# Side-chain swaps in a minibinder for an FMN reductase-like protein

The target is an NADPH-dependent FMN reductase-like domain-containing protein from Sphingomonadaceae.

Target sequence: MTVIATSARRGSLASFENAYAVAIQLRENTGIDQFVVGTDNPLQPFRVSRCRPQHPEHLLAMVA

Starting binder sequence: SLRKKILKEEKKEDKKELRIFVKELRGMPGIRVEQIIRILEYFINLYKKMLKNAKSSLMKDEFKTRIEALEEVKEEFIKEN

Structure prediction before any mutation:
């Protein structure tokens, strides 16, 4: 386990790759398109959703 | 000044890390150029919100430097693609 990432930039970058990997796995497991969405929360900047976000600027990736 | 020199060096390092990040995104299956641009724009907007709420000049300078690095790497990426 890495001792505390001190750069918010590094933590945010790594969390996108993790969210994208989760979206891929969910798409494979469920057969349902997945979206990686920006949350505007710097502590949790990305989430995976089955729902297309209403604001197109929050849609960062789609796994179809 | 020393502070300006530190921020300039910090921006140079930020851009180096961002270029690596962009290269990693390009290697992800299904990721396209427009999605990479959206991701960079998302971070720019996020740091702009943080800049607006920053309470110290040190934090303001830090966020401004990160925004500049992001915008410059985004423009470099756009010109390449």
């Amino acid at each position: 386990m890495t001792v505390i990432a001190t750069s918010a930039r590094r933590g945010s970058l790594a969390s996108f790759e993790n969210a994208y990997a989760v979206a891929i796995q969910l798409r494979e497991n469920t057969g349902i398109d997945q979206f990686v969405v920006g949350t505007d929360n710097p502590l949790q900047p990305f989430r995976v959703s089955r729902c297309r976000p209403q604001h197109p600027e929050h849609l960062l990736a789609m796994v179809a | 000044s020393l502070r300006k020199k530190i921020l300039k060096e910090e921006k140079k390092e930020d851009k180096k890390e961002l270029r690596i990040f962009v290269k990693e995104l390009r290697g992800m299956p299904g990721i396209r150029v427009e999605q990479i641009i959206r991701i960079l724009e998302y971070f720019i907007n996020l740091y702009k919100k943080m800049l607006k709420n920053a309470k110290s000049s040190l934090m303001k300078d830090e966020f401004k430097t990160r925004i500049e690095a992001l915008e410059e790497v985004k423009e470099e990426f756009i010109k390449e693609n």

No experiment stands behind the structures or binding outcomes here; all are computed predictions.

## Binder helices 1 and 2

Design 1 makes the swap E10L in the starting binder, which serves as the template until a design outperforms it. Binder E10, in helix 1, has no lasting contact with the target. E10L is predicted to be neutral for binding. The leucine finds no partner either, so the interface apparently has little to gain or lose here. The template is unchanged.

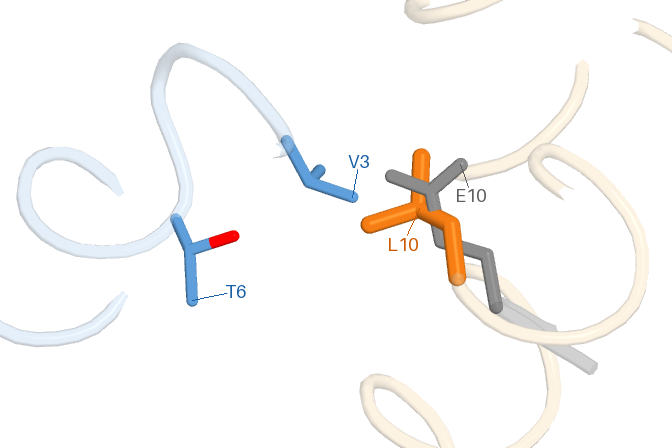
E10L near target V3 and T6, with the old side chain in gray, the new one in orange and target residues in blue. Here and below, any dashes link polar atoms that lie close in one sampled model; a bond that most other predictions lack is treated as absent in the text.

Design 2 tries F43L in helix 2, where the phenylalanine rests against target S12, L13 and F46. The predicted effect on binding is a large improvement. L43 only grazes target S12 and F46, but elsewhere binder Y42 now reaches target H58, and binder E62 forms a hydrogen bond to target T2. A smaller side chain that is still hydrophobic may let the surrounding surfaces settle together differently. F43L enters the template.

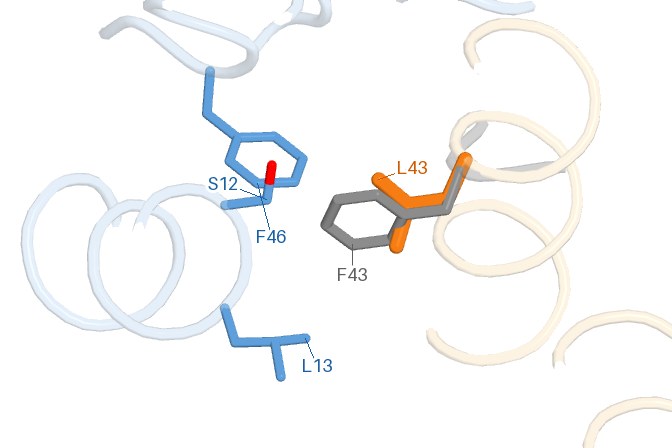
F43L with target S12, L13 and F46.

## The loop after helix 1 and the face of helix 2

Design 3 carries M28I. Binder M28 sits in the loop after helix 1 and lies across target F16, E17 and Y20. The binding outlook is likely negative, by a wide margin. I28 keeps target F16 and Y20 but loses E17. The damage also spreads along the binder loop: P29 loses its backbone hydrogen bond to target Y20, and I31 leaves target F16 and Y20. Isoleucine branches close to the backbone and probably cannot follow the path of a long, flexible methionine. M28 stays.

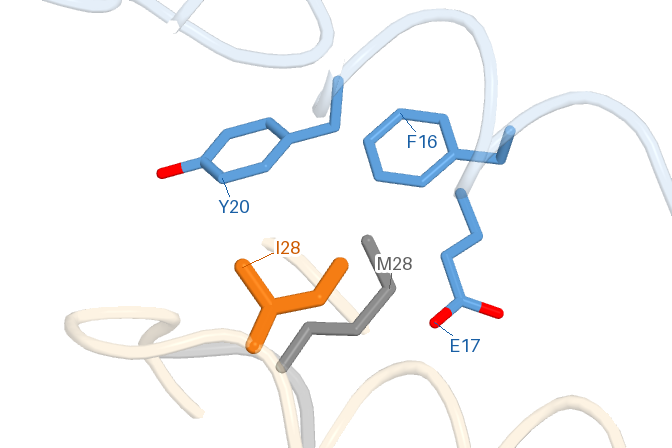
M28I with target F16, E17 and Y20.

Design 4 introduces L46E in helix 2, where the leucine leans on target D40 and P42. With this swap, the template is expected to remain much the better binder. The variant has no reliably modelled position on the target, so its contacts cannot be read. A plausible cause is that glutamate removes a nonpolar surface from the proline while bringing negative charge close to the aspartate. L46 is kept.

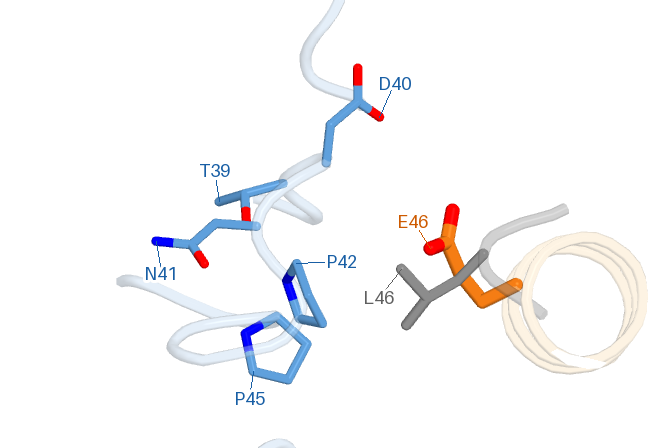
L46E with target T39, D40, N41, P42 and P45.

Design 5 pairs M28Q with Y42I. Binder M28 covers target F16, E17 and Y20. Binder Y42, in helix 2, nestles among target G38, P45, F46, H58 and L60, and forms hydrogen bonds to the backbone of T39, D40 and P45. The pair is predicted to be strongly unfavorable for binding, and no dependable bound arrangement emerges. Glutamine makes the loop contact more polar, while isoleucine has neither a ring nor a side-chain hydrogen-bonding group. Either change could be responsible, and neither is carried forward.

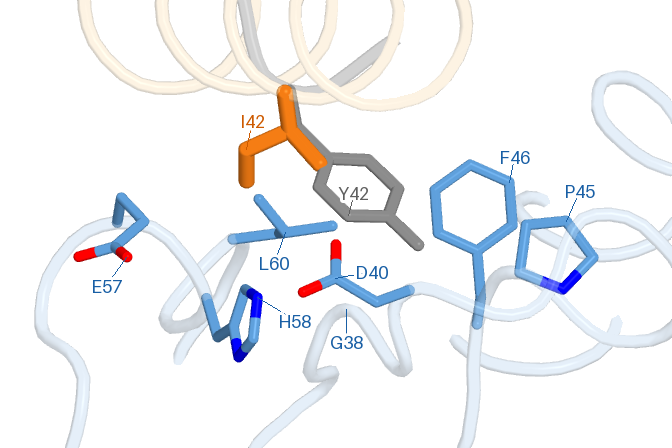
Y42I, with the variant laid onto the earlier design's pose, beside target G38, D40, P45, F46, E57, H58 and L60.

Design 6 combines E24H and Y42H. Binder E24, in helix 1, sits near the similarly negative target E17, while Y42 occupies the site around target G38, P45 and F46. Together the swaps reduce predicted binding.

H24 forms a hydrogen bond to target E17. H42 touches target G38, T39 and L60 and keeps the backbone bonds to T39 and P45, but it loses the bond to D40 and the packing against P45, F46 and H58. Binder L43 and L46 gain contact with target F46 and P45, respectively, while binder E62 loses its bond to target T2. These losses may outweigh the gains, though the swaps cannot be judged separately. The template stands.

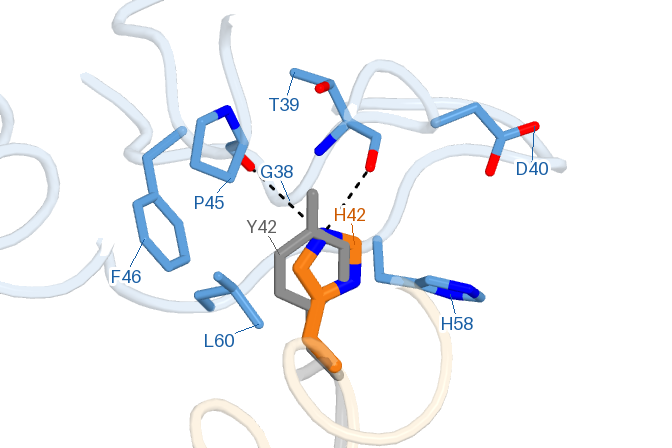
Y42H with target G38, T39, D40, P45, F46, H58 and L60.

Design 7 tests L46Y, again replacing the leucine beside target D40 and P42. Its binding outlook is likely to be strongly negative. The model cannot place this variant with confidence. Since glutamate also fares badly, the site seems to suit a moderately sized aliphatic side chain, and tyrosine may be too bulky or too polar at its tip. L46 remains.

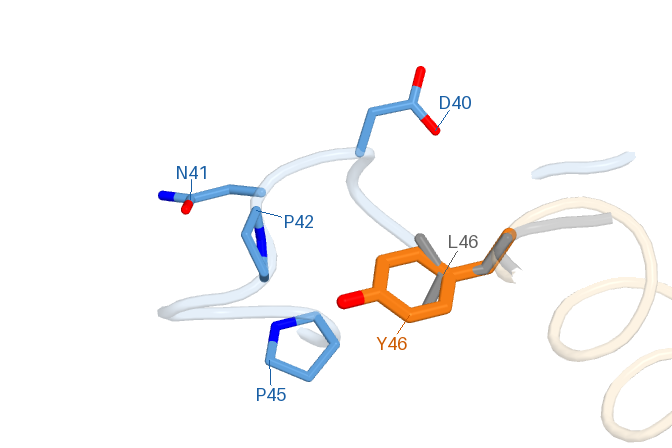
L46Y with target D40, N41, P42 and P45.

Design 8 makes the swap L43S, where the leucine brushes target S12 and F46. If it goes ahead, the template is predicted to be the better binder by far. The serine variant yields no trustworthy complex. Although the leucine's contacts are light, its nonpolar bulk probably helps fill the interface or support the binder's fold, which a small polar residue cannot do. L43 stays in the template.

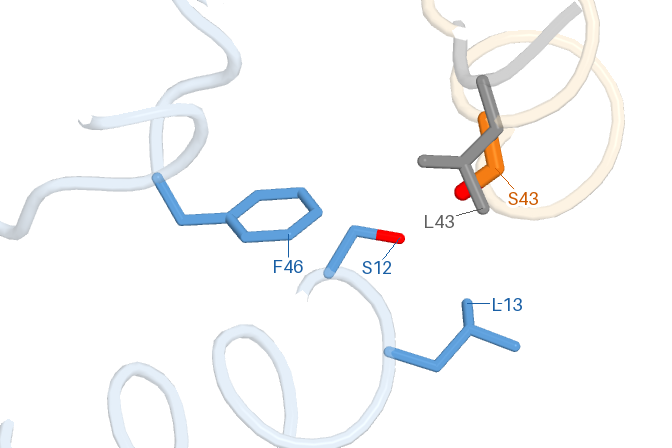
L43S with target S12, L13 and F46.

## Around target E17, L60 and F46

Design 9 tries E24R on its own, replacing the binder glutamate that lies close to target E17. The swap is predicted to be favorable for binding. R24 lies against target E17, and binder L43 makes firmer contact with target F46. Exchanging a repulsive charge for a complementary one is the likely benefit. Histidine also relieves that repulsion in design 6, but its effect there is mixed with that of a second swap. E24R joins the template.

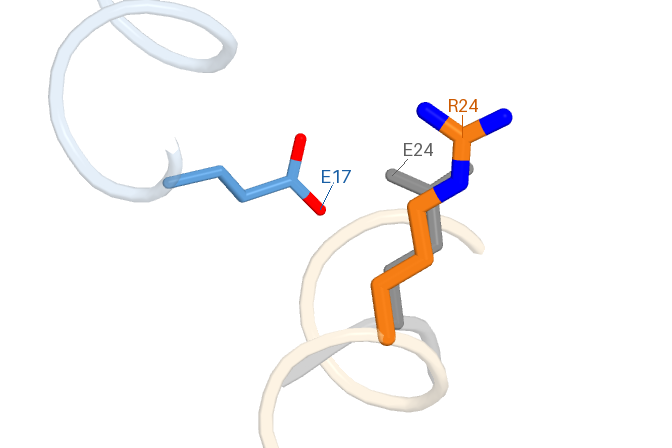
E24R with target E17.

Design 10 brings together Q35N and Y42H, both in helix 2. Binder Q35 only skims target L60, A61 and M62. Y42 still fills its site, bonded to the backbone of target T39, D40 and P45. Relative to the template, this variant improves predicted binding.

N35 forms a hydrogen bond to the backbone of target L60. H42 contacts target G38, T39, F46 and L60 and retains the backbone bonds to T39 and P45. Binder L46 gains target P45, while binder M28 loses target F16. The shorter amide may be better placed to bond, and H42 keeps a contact with F46 that it lacks in design 6. Neither swap is tested alone, so the credit belongs to the pair, and both are carried forward.

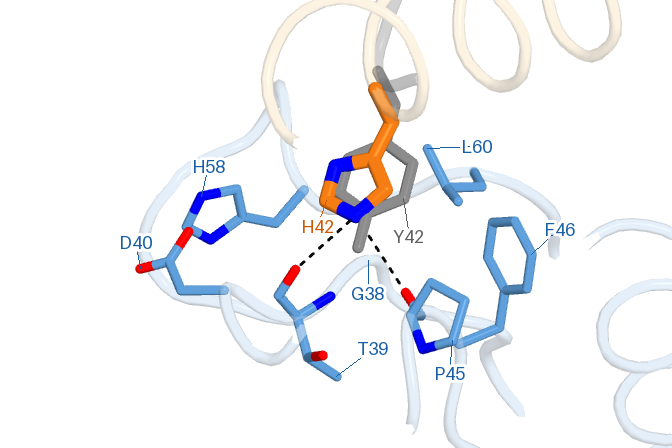
Y42H with target G38, T39, D40, P45, F46, H58 and L60.

Design 11 combines D14F and N35K. Binder D14, in helix 1, lies against target R9 and forms a salt bridge with it, and N35 bonds to the backbone of target L60. The predicted outlook for binding is sharply negative, with no convincing placement on the target. Phenylalanine cannot make the salt bridge, and lysine may be too long to reproduce the asparagine's bond. How the harm divides between them is unknown. Both swaps are dropped.

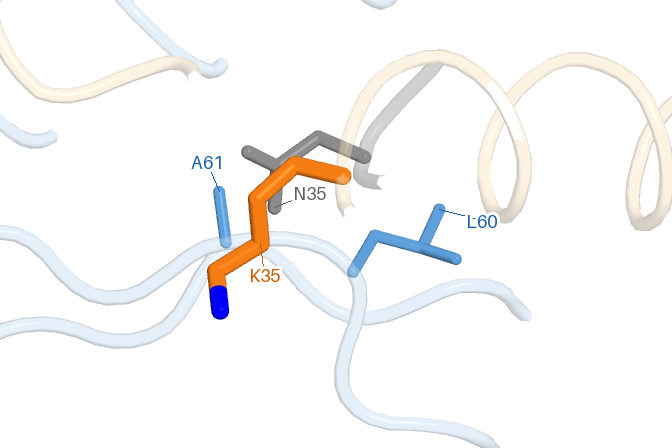
N35K with target L60 and A61.

Design 12 pairs I20K with L43F. Binder I20, in helix 1, makes no persistent contact with the target, and L43 rests against target F46. With these swaps, the template is expected to be outperformed as a binder. K20 also stays clear of the target. F43 recovers its original contacts with target S12, L13 and F46, while binder I39 loses contact with F46.

This reverses the swap of design 2, but in a changed setting that includes R24, N35 and H42. The preferred size at position 43 may depend on those neighbors, or K20 may help indirectly by replacing a hydrophobic residue with a soluble one. The contacts do not settle the question. Both swaps enter the template.

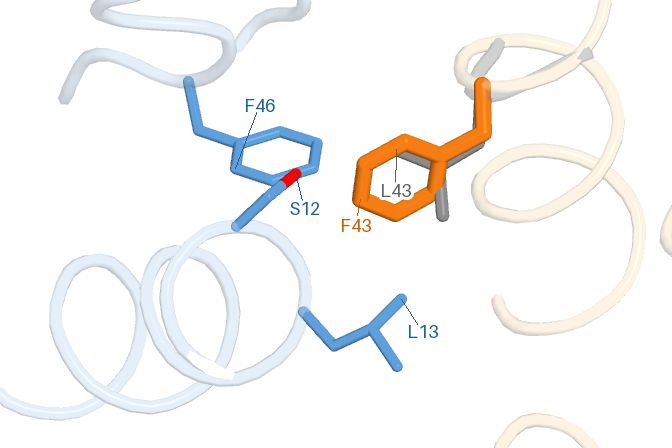
L43F with target S12, L13 and F46.

## The target's N terminus and the helix from R9 to F16

Design 13 makes the swaps E10L and T65V. Binder E10 now grazes target T2, while T65, in helix 3, has no regular partner on the target. The pair is predicted to be unfavorable for binding. Neither L10 nor V65 holds a contact, so the swaps add hydrophobic surface without visibly burying it against the target. The template is retained.

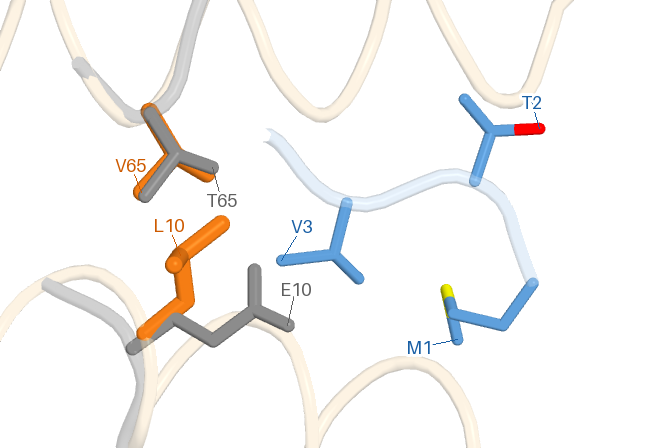
E10L and T65V with target M1, T2 and V3.

Design 14 isolates E10L, removing the same glutamate that brushes target T2. Its computed effect is to reduce binding. L10 again has no partner, and binder R66 loses its packing against target R9. E10L can thus account for a decline without T65V. Its neutral result in design 1 suggests that the glutamate matters only once the interface has shifted, although so faint a contact is a weak explanation. E10 stays.

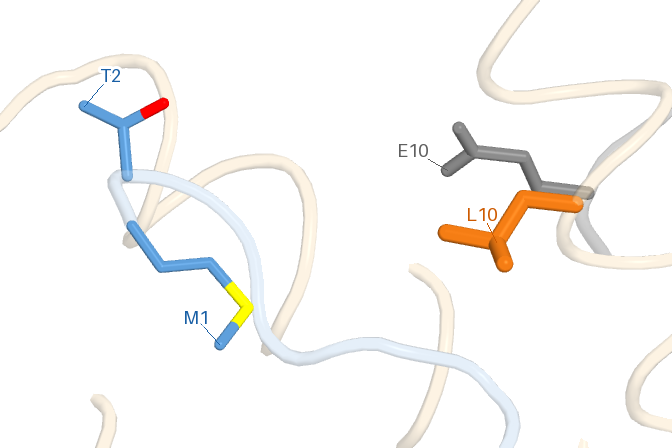
E10L with target M1 and T2.

Design 15 combines M50L and R66F. Binder M50, in helix 2, touches target P42. Binder R66, in helix 3, lies against target R9 despite their shared positive charge. The binding outlook is likely negative. L50 keeps the contact with target P42, F66 keeps the one with target R9, and binder R24 gains packing against target E17. With the charge repulsion also gone, the contacts do not explain the decline. Neither swap is adopted.

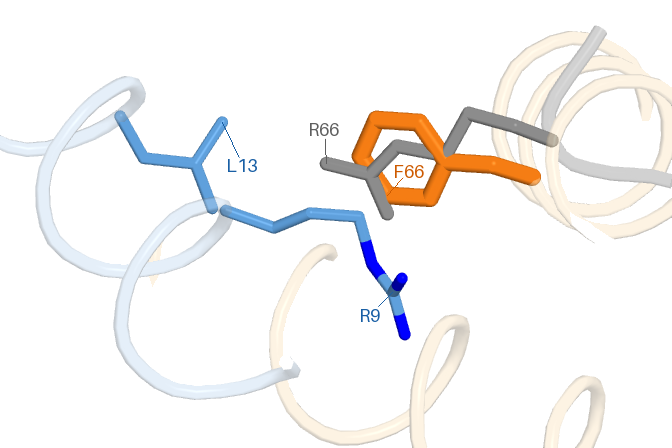
R66F with target R9 and L13.

Design 16 introduces I39R in helix 2, where the isoleucine sits against target F16. The template is predicted to stay far ahead as a binder. The variant finds no credible bound position, probably because a long, charged side chain is poorly accommodated in this hydrophobic patch. I39 is kept.

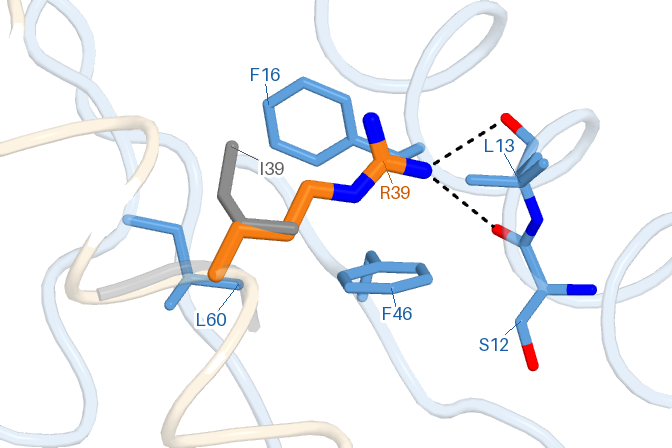
I39R with target S12, L13, F16, F46 and L60.

## What this target wants from a binder

The best design overall is design 12. It differs from the start by I20K, E24R, Q35N and Y42H, with position 43 back at phenylalanine. Its interface is modelled with confidence, and its predicted binding is far better than that of the starting binder.

Final binder sequence: SLRKKILKEEKKEDKKELRKFVKRLRGMPGIRVENIIRILEHFINLYKKMLKNAKSSLMKDEFKTRIEALEEVKEEFIKEN

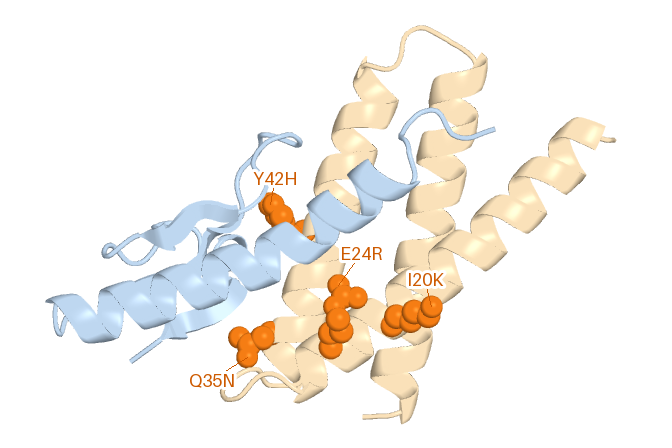
The whole final complex, with the target in pale blue, the binder in pale orange and the side chains that differ from the start as orange spheres.

The predictions favor hydrophobic cover for target L13, F16, Y20 and F46. Binder L18, F21 and F43 meet target L13, while L25, I31 and I39 meet target F16. The binder loop holds target Y20 through M28, I31 and the backbone of P29, with flexible methionine preferred to isoleucine at 28. Position 43 accepts leucine or phenylalanine, depending on the rest of the design. Beside target P42, leucine is favored at binder position 46, supported by M50.

Around these patches, the predictions favor complementary charges and hydrogen bonds to the target's backbone. Binder D14 and E17 form salt bridges with target R9 and R10, respectively, while binder R24 pairs with target E17 and binder K49 with target D40. Of these, only position 24 is tested alone. Binder N35 bonds to the backbone of target L60, and position 42 appears to suit a ring that can also form hydrogen bonds, either tyrosine or, alongside N35, histidine.

The predictions argue against arginine at binder position 39, serine at 43, glutamate or tyrosine at 46, and added hydrophobic side chains that find no partner, such as leucine at 10.